Antibody substitutions against a Sphingomonas DUF1579 protein

The target was a DUF1579 domain-containing protein from Sphingomonas.

Target sequence: MSADDVRDLSGAWHGIFNYPHSAPPTDFEATINDSAGALVGSITEVDPITGETLTATLDGGRTGTRVHFTKYYEADDENFDTVFYEGQVAEDGLEIHGRWNIPGAWSGSFIMIRAKGAEATIEAGIAQTVR

Starting antibody Fv, numbered sequentially along each chain: VH: QVQLVQSGAEVKKPGSSVKVSCKASGYTSYYNAIHWVRQAPGQGLEWIGYIVFYGGYTEYNQKFKDKATITADESTNTAYMELSSLRSEDTAVYYCARLGNNVNYWGQGTLVTVSS VL: DIQMTQSPSTLSASVGDRVTITCSASSSISFLHWYQQKPGKAPKLLIYTVSNLYSGVPARFSGSGSGTEFTLTISSLQPDDFATYYCHQNQETPYTFGQGTKVEVK

Backbone model:
């Protein structure tokens, strides 16, 4: 099977990103629409300082198992930088592993996971949630 | 808008210590750190370490781990870097910086001169 | 540690010249950035993540590269561009800079 074989990333994902220091990781939820490798979507996470929900959009690309996307926080353009993600999709299509970066500042690791069957939910416009 | 204002130049004798301040005005999110970077006369830039204001998390370049101590006062939004056991080789401009792709600001720099 | 090596160390150029500066990393990285610094001033970010222009940076600046080899290009040097340029990685701690490339008047 070619490395460019379809790894449709559409669906709901649960993720964690790690800091380069000892602080606890941050959990996030992502919803991705993958149209032939063009990625768009949304991310929700909790600001660890204020406890408020943070929302962001994402856009990026997938070529085979390689994935990259950029996260843009919606609420406050002076307090949150754009975050760049680069990763690889696991063979089963249920995990993405890689690194995030805020240019000039710092970088760390991330992982995203989804339940088997979640990959179809967003593309079909179905309200049904699988996990 | 974030601005970083550093304390003034210092002239110190070998063996003493110095504490440089960096006051950040404007909001600083959990993901933001204040980095410290030095530049010796005629030399390039060296990353020293950073501190995250909220929680006080630090990371150091191992080269400076026994030289520099980075702290912060959350109530005044001020980061500090203390340099200990000063030697002439510690003579440099020390910058604090809020780094990022949307917000990238550097303090004006603090010249620390170590001479007998 | 990831060492960053710039070439050349010093470059003499005239207004209008195409200027190319290279940066080599000791291991493969994706998070490579370019800074400009003028005497007595703090550095300013020019290019982030290899090829993206920072807000307010003129379009004559461009970046390229991948893996361990990266290039900053100034398509037509202007008087404001005489400065020292640094590549920087924040892939892994310790974060490191190249040793600098001084672009000076011929």
């Amino acid at each position: 099977m070619s490395a460019d074989d379809v790894r449709d990333l559409s669906g709901a994902w649960h993720g964690i990103f790690n800091y380069p220091h000892s602080a606890p990781p941050t959990d996030f939820e992502a919803t991705i629409n993958d149209s032939a490798g063009a990625l768009v979507g949304s991310i929700t996470e909790v600001d660890p300082i204020t406890g408020e929900t943070l929302t962001a959009t994402l856009d990026g690309g997938r070529t085979g198992t390689r994935v990259h996307f950029t996260k843009y926080y919606e609420a406050d353009d002076e307090n949150f930088d754009t975050v760049f993600y680069e990763g690889q999709v696991a063979e089963d299509g249920l995990e993405i592993h890689g690194r995030w970066n805020i240019p000039g500042a710092w970088s760390g690791s991330f992982i995203m996971i989804r339940a088997k069957g979640a990959e179809a939910t967003i593309e079909a416009g179905i309200a049904q949630t699988v996990r | 808008q974030v601005q970083l204002v550093q304390s003034g130049a210092e002239v110190k004798k070998p063996g003493s210590s110095v504490k440089v301040s960096c006051k950040a005005s404007g909001y600083t999110s959990y993901y933001n750190a204040i980095h410290w970077v030095r530049q010796a006369p005629g030399q390039g830039l060296e990353w020293i370490g950073y501190i995250v204001f909220y929680g006080g998390y630090t990371e150091y370049n191992q080269k400076f781990k026994d030289k520099a101590t980075i702290t912060a006062d959350e109530s005044t939004n001020t980061a500090y870097m203390e340099l200990s056991s000063l030697r002439s080789e510690d003579t440099a401009v020390y910058y604090c910086a809020r780094l990022g792709n949307n917000v990238n600001y550097w303090g004006q720099g603090t010249l620390v001169t170590v001479s007998s | 540690d990831i060492q960053m090596t710039q070439s050349p160390s010093t470059l003499s150029a005239s207004v209008g010249d195409r200027v190319t500066i290279t940066c080599s990393a000791s291991s493969s990285i994706s998070f490579l950035h370019w800074y400009q610094q003028k005497p007595g001033k703090a550095p300013k970010l020019l290019i982030y993540t290899v090829s993206n222009l920072y807000s307010g940076v003129p379009a004559r600046f461009s970046g390229s590269g991948s893996g361990t080899e990266f290039t900053l290009t100034i398509s037509s040097l202007q008087p404001d561009d005489f400065a020292t340029y640094y590549c920087h990685q924040n892939q892994e701690t310790p974060y490191t800079f190249g040793q600098g490339t001084k672009v000076e008047v011929k």

Every structure and every effect on binding described here was predicted by computation, not measured.

Step 1. Heavy R98L/L99P, in CDR-H3, ranked better than the starting design. Heavy Arg98 had formed a salt bridge with target Asp81, whereas leucine found no lasting partner. Next door, heavy Leu99 had only grazed target Pro103, but proline rested against target Gly104 and Ala105. Heavy His35 also gained a hydrogen bond to the target Ala105 backbone. A compact ring probably suited these small target residues well enough to outweigh the lost salt bridge, although neither substitution was tested alone. The design carrying both became the current lead.

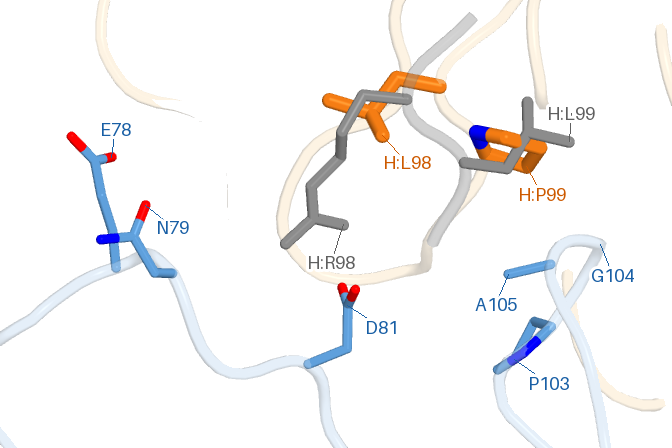
Heavy R98L/L99P near target Asp81, Pro103, Gly104 and Ala105, with old side chains in gray, new ones in orange and target residues in blue. Dashes in these pictures mark polar contacts in a single prediction; the text follows the consensus of the predictions, so the two can differ.

Step 2. Heavy Y30D/Y57W ranked about level with the current lead and was not kept. In CDR-H1, aspartate lay against target Ile49 as tyrosine had. In CDR-H2, heavy Tyr57 had touched target Ala23, and the larger tryptophan also reached target Tyr19, His21 and Trp106. The broader contact brought no net gain, so it may have been worth little or been offset by the aspartate.

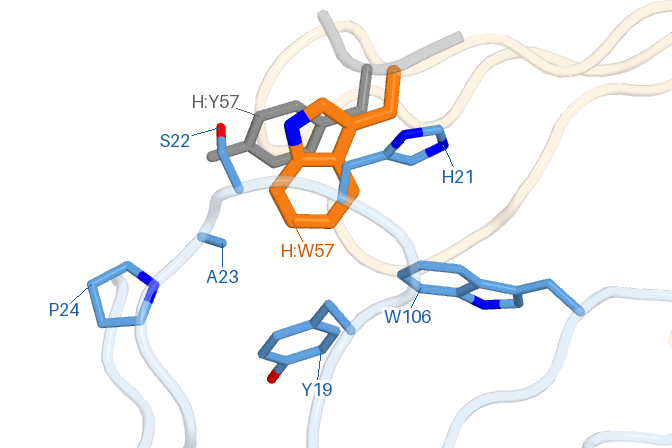
Heavy Y57W beside target Tyr19, His21, Ala23 and Trp106.

Step 3. The calculation disfavored heavy Y31W/light H33Y, and the pair was dropped. Heavy Tyr31, in CDR-H1, had nestled among target Tyr19, Pro48, Ile49 and Phe80 while hydrogen bonding to target Asp47. Tryptophan reached target Phe17 but gave up Asp47 and Ile49. In CDR-L1, tyrosine preserved the contact of light His33 with target Pro103 but lost its hydrogen bond to the target Gly104 backbone. Each larger ring thus sacrificed a polar interaction, and either loss could explain the result.

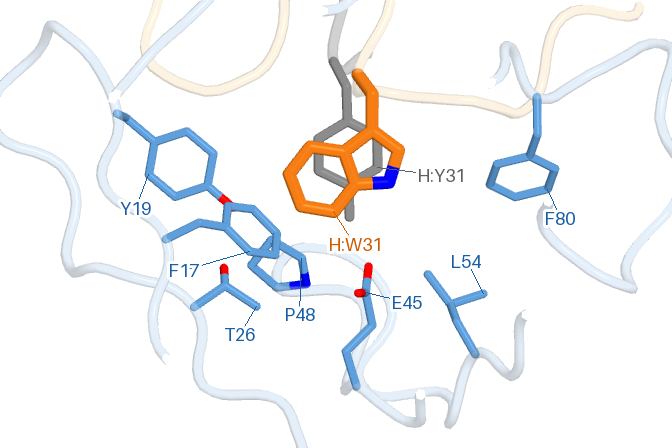
Heavy Y31W among target Phe17, Tyr19, Pro48 and Phe80.

Step 4. With heavy A33P, in CDR-H1, the antibody was predicted to bind more tightly. Alanine had made no consistent contact, while proline settled against target Ala105 and Trp106. Light Gln91 also gained a hydrogen bond from its backbone to target Ser107. Proline rings often pack well against aromatic side chains and also restrict loop motion, and either property may have helped. This lone substitution could take the credit, and it joined the current lead.

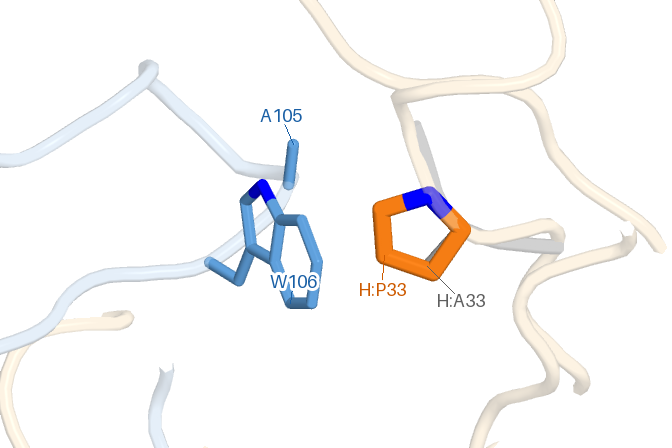
Heavy A33P next to target Ala105 and Trp106.

Step 5. Light T49N, in CDR-L2, ranked worse. Both residues touched target Phe84, so the direct contact did not explain the difference. Elsewhere, light Ser30 lost contact with target Glu86, and hydrogen bonds disappeared between heavy Asn32 and target Asp81 and between the light Asn90 backbone and target Asn101. The more polar amide may have sat less comfortably on the phenyl ring and disturbed the wider fit. Threonine stayed.

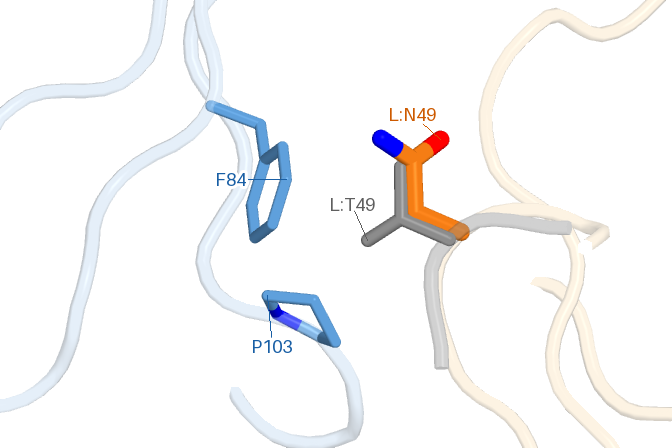
Light T49N with target Phe84 and Pro103.

Step 6. Heavy T58G/light F31L was predicted to bind more weakly and was set aside. Heavy Thr58, in CDR-H2, had no regular partner, and glycine added a hydrogen bond from its backbone to target His21. Light Phe31, in CDR-L1, had spanned target Glu86 and Asn101, but leucine retained only Asn101. Heavy Tyr31 also lost its hydrogen bond to target Asp47. The cost could have come from losing the flat aromatic surface, from the flexibility of glycine, or from both.

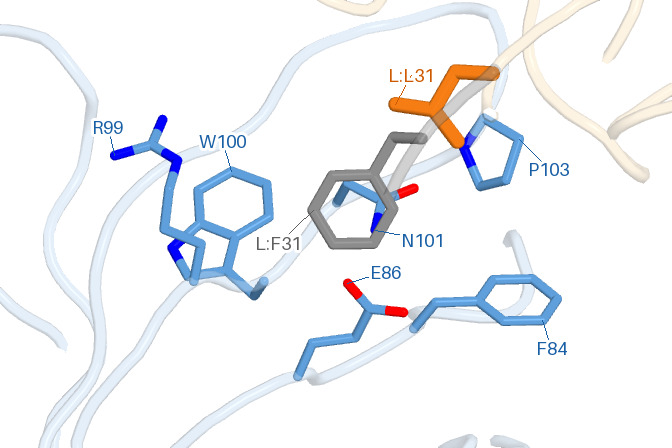
Light F31L near target Phe84, Glu86 and Asn101.

Step 7. Heavy P33F/light N90S ranked far worse, leaving the current lead unchanged. Phenylalanine still met target Ala105 and Trp106, as proline had. Light Asn90, in CDR-L3, had hydrogen bonded through its side chain to target Asn101 and the Ile102 backbone, and through its own backbone to target Asn101 and Ser107. Serine engaged only target Gly104, by packing and a hydrogen bond to its backbone. It was probably too short to sustain the network, though the bulky phenylalanine may have added strain.

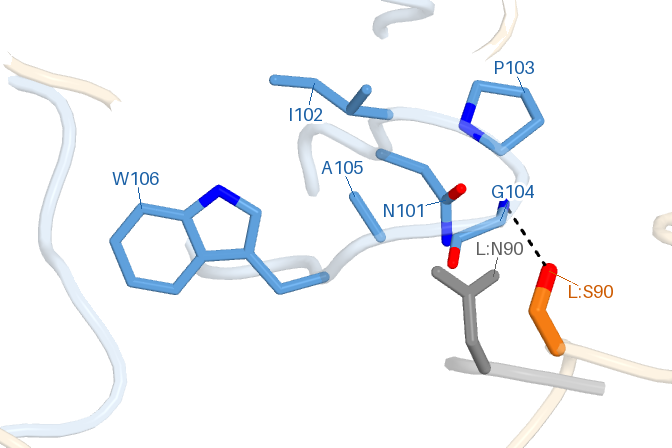
Light N90S beside target Asn101, Ile102 and Gly104.

Step 8. The calculation was essentially indifferent to heavy T28P, in CDR-H1. Threonine and proline each merely brushed target Asn79. Unlike the proline at heavy position 33, this one gained no packing, which suggested that a stiffer residue offered little at the rim of the interface. It was not carried forward.

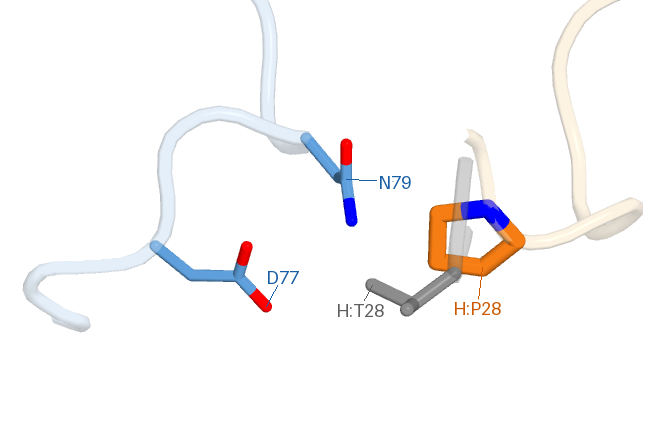
Heavy T28P near target Asp77 and Asn79.

Step 9. Light Y54Q/N90S was disfavored by the calculation and discarded. Neither residue at light position 54, in CDR-L2, held a contact with the target. Serine again reduced the light Asn90 network to interactions with target Gly104, and heavy Gly100 lost its backbone hydrogen bond with target Pro103. Another decline with a different companion strengthened the case against serine, although an indirect effect of the glutamine remained possible.

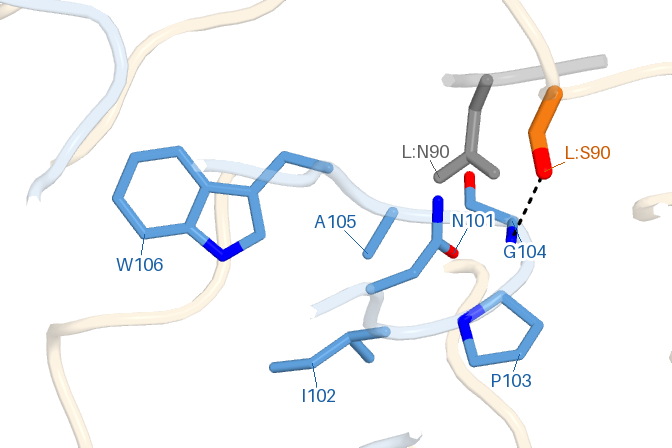
Light N90S along the target segment from Asn101 to Trp106.

Step 10. Heavy Y57D/light F31E was predicted to bind far more weakly. Aspartate traded the contact of heavy Tyr57 with target Ala23 for packing against target His21 and hydrogen bonds to target Ser22. Glutamate hydrogen bonded to target Asn101 but lost the packing that light Phe31 had supplied. It also put a negative charge near target Glu86, making repulsion a plausible cause. Meanwhile, heavy His35 lost target Ala105 and heavy Tyr50 lost target Trp106. The new hydrogen bonds apparently did not compensate, and neither substitution was retained.

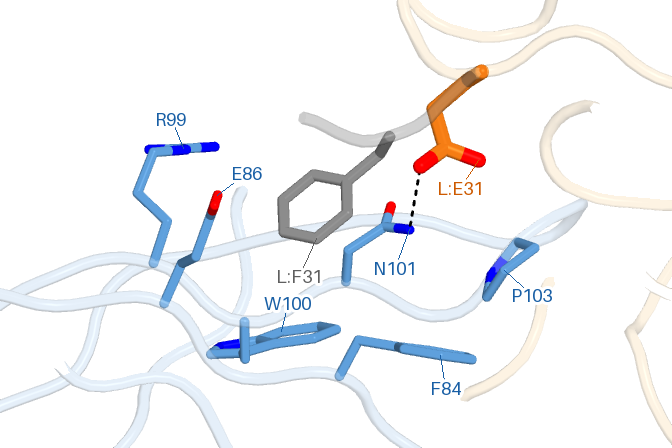
Light F31E with target Phe84, Glu86, Arg99 and Asn101.

Step 11. The calculation strongly disfavored heavy S29D/light F31L, so the current lead stood. Heavy Ser29, in CDR-H1, had rested on target Asn79, whereas aspartate only skimmed target Asn79 and Phe80. That target loop carries Asp77, Glu78 and Asp81, so it may have repelled another carboxylate. Leucine once more lost the contact with target Glu86, and the two effects could not be separated.

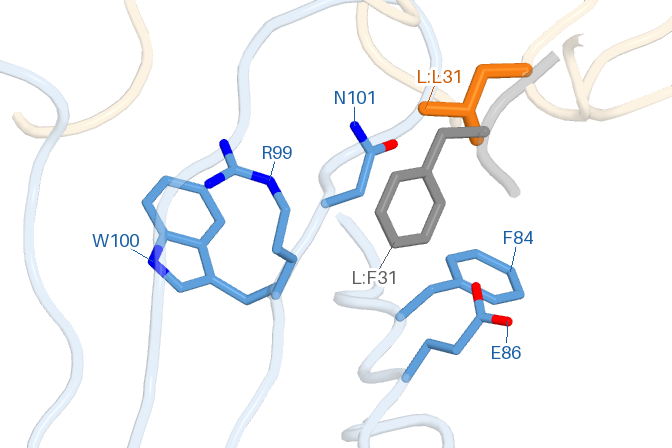
Light F31L beside target Glu86, Trp100 and Asn101.

Step 12. Light F31L/N90Y ranked far worse and was rejected. Leucine again kept target Asn101 but not Glu86. Tyrosine lay against target Pro103 and Gly104, yet made none of the hydrogen bonds of light Asn90. Both a smaller and a larger replacement had now dismantled that network, suggesting that the length and amide group of asparagine mattered, though each came with another substitution.

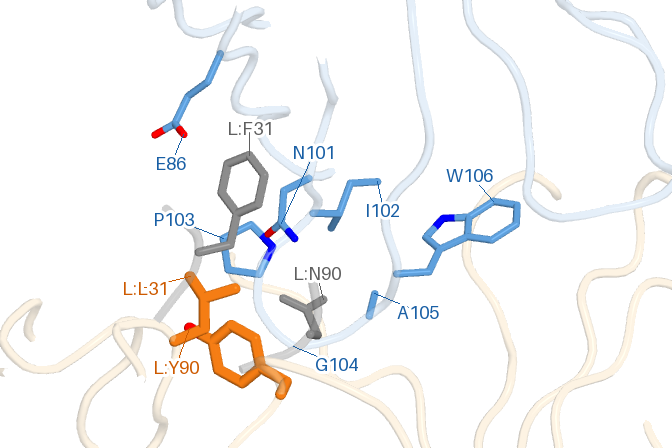
Light F31L/N90Y near target Glu86, Asn101, Pro103 and Gly104.

Step 13. Heavy V52P/L98R was favored by the calculation and became the current lead. The restored arginine recovered its salt bridge with target Asp81 and hydrogen bonded to the target Asn79 backbone, a natural match for this acidic loop. In CDR-H2, proline leaned on target Trp106 as valine had, while nearby heavy Tyr54 gained contacts with target Tyr19 and Pro48. Some contacts were lost, including that of heavy Pro33 with target Ala105. Credit could not be divided, but the result suggested that step 1 had succeeded despite removing the arginine.

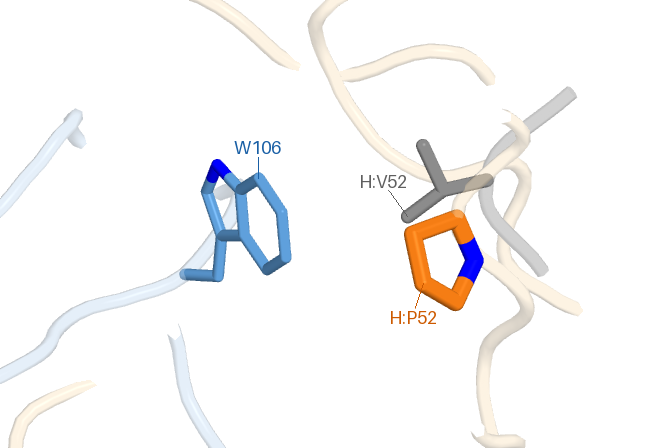
Heavy V52P next to target Trp106.

Step 14. With heavy R98Q/P99L, the antibody was predicted to bind far more weakly, and neither substitution was adopted. Neutral glutamine lost the hold of arginine on target Asn79 and Asp81. Leucine only grazed target Pro103 and Gly104, where proline had fitted against Gly104 and Ala105. The antibody also shifted on the target, and heavy His35 moved its hydrogen bond from the target Ala105 backbone to that of Gly104. Since earlier leads had managed without the arginine, losing the proline probably contributed.

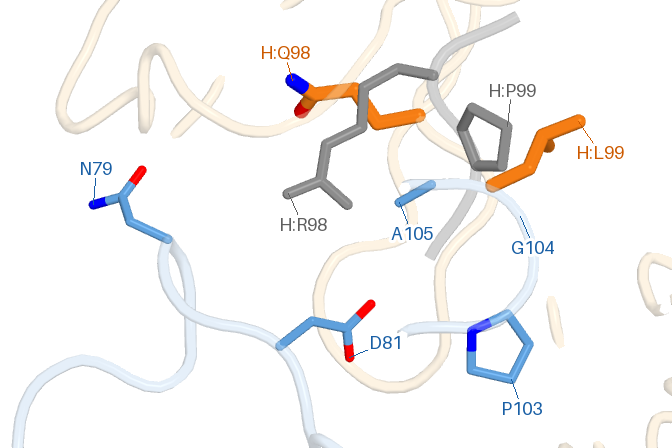
Heavy R98Q/P99L with target Asn79, Asp81, Pro103, Gly104 and Ala105.

The best design overall came from step 13 and ranked far better than the start. It carried heavy A33P/V52P/L99P, with heavy Arg98 restored and the light chain unchanged, and its interface was predicted with confidence.

Final sequence: VH: QVQLVQSGAEVKKPGSSVKVSCKASGYTSYYNPIHWVRQAPGQGLEWIGYIPFYGGYTEYNQKFKDKATITADESTNTAYMELSSLRSEDTAVYYCARPGNNVNYWGQGTLVTVSS VL: DIQMTQSPSTLSASVGDRVTITCSASSSISFLHWYQQKPGKAPKLLIYTVSNLYSGVPARFSGSGSGTEFTLTISSLQPDDFATYYCHQNQETPYTFGQGTKVEVK

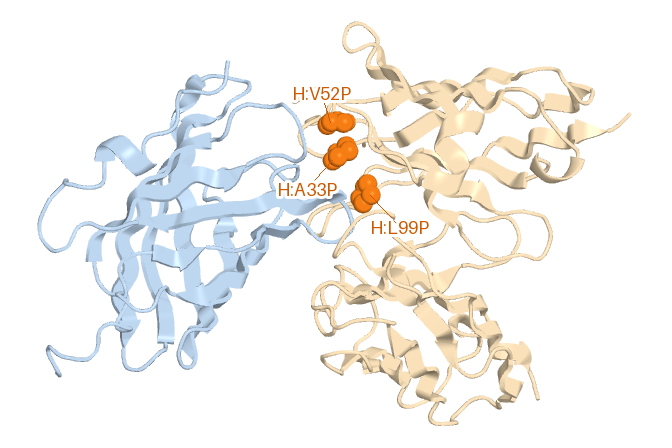
The whole final complex, with the target in pale blue, the antibody in pale orange and side chains that differ from the start as orange spheres.

Taken together, the predictions favored a close fit around the target segment from Asn101 to Trp106. They preferred compact rings there, with prolines at heavy positions 33 and 52 against target Trp106 and at heavy position 99 against target Gly104 and Ala105. Only heavy Pro33 was shown to help on its own. The favored designs also offered this segment's backbone hydrogen bonds from heavy His35, light His33 and light Asn90.

Around that core, the predictions favored a positive charge at heavy position 98 for target Asp81, and a tyrosine at heavy position 31 that could both pack and hydrogen bond to target Asp47. In the light chain, they preferred aromatic Phe31 across target Phe84, Glu86 and Asn101, with the small Thr49 beside target Phe84. They argued, mostly through paired substitutions, against acidic residues near target Glu86 or the Asp77 to Asp81 loop, against replacing light Phe31 or Asn90, and against larger rings that came at the expense of hydrogen bonds.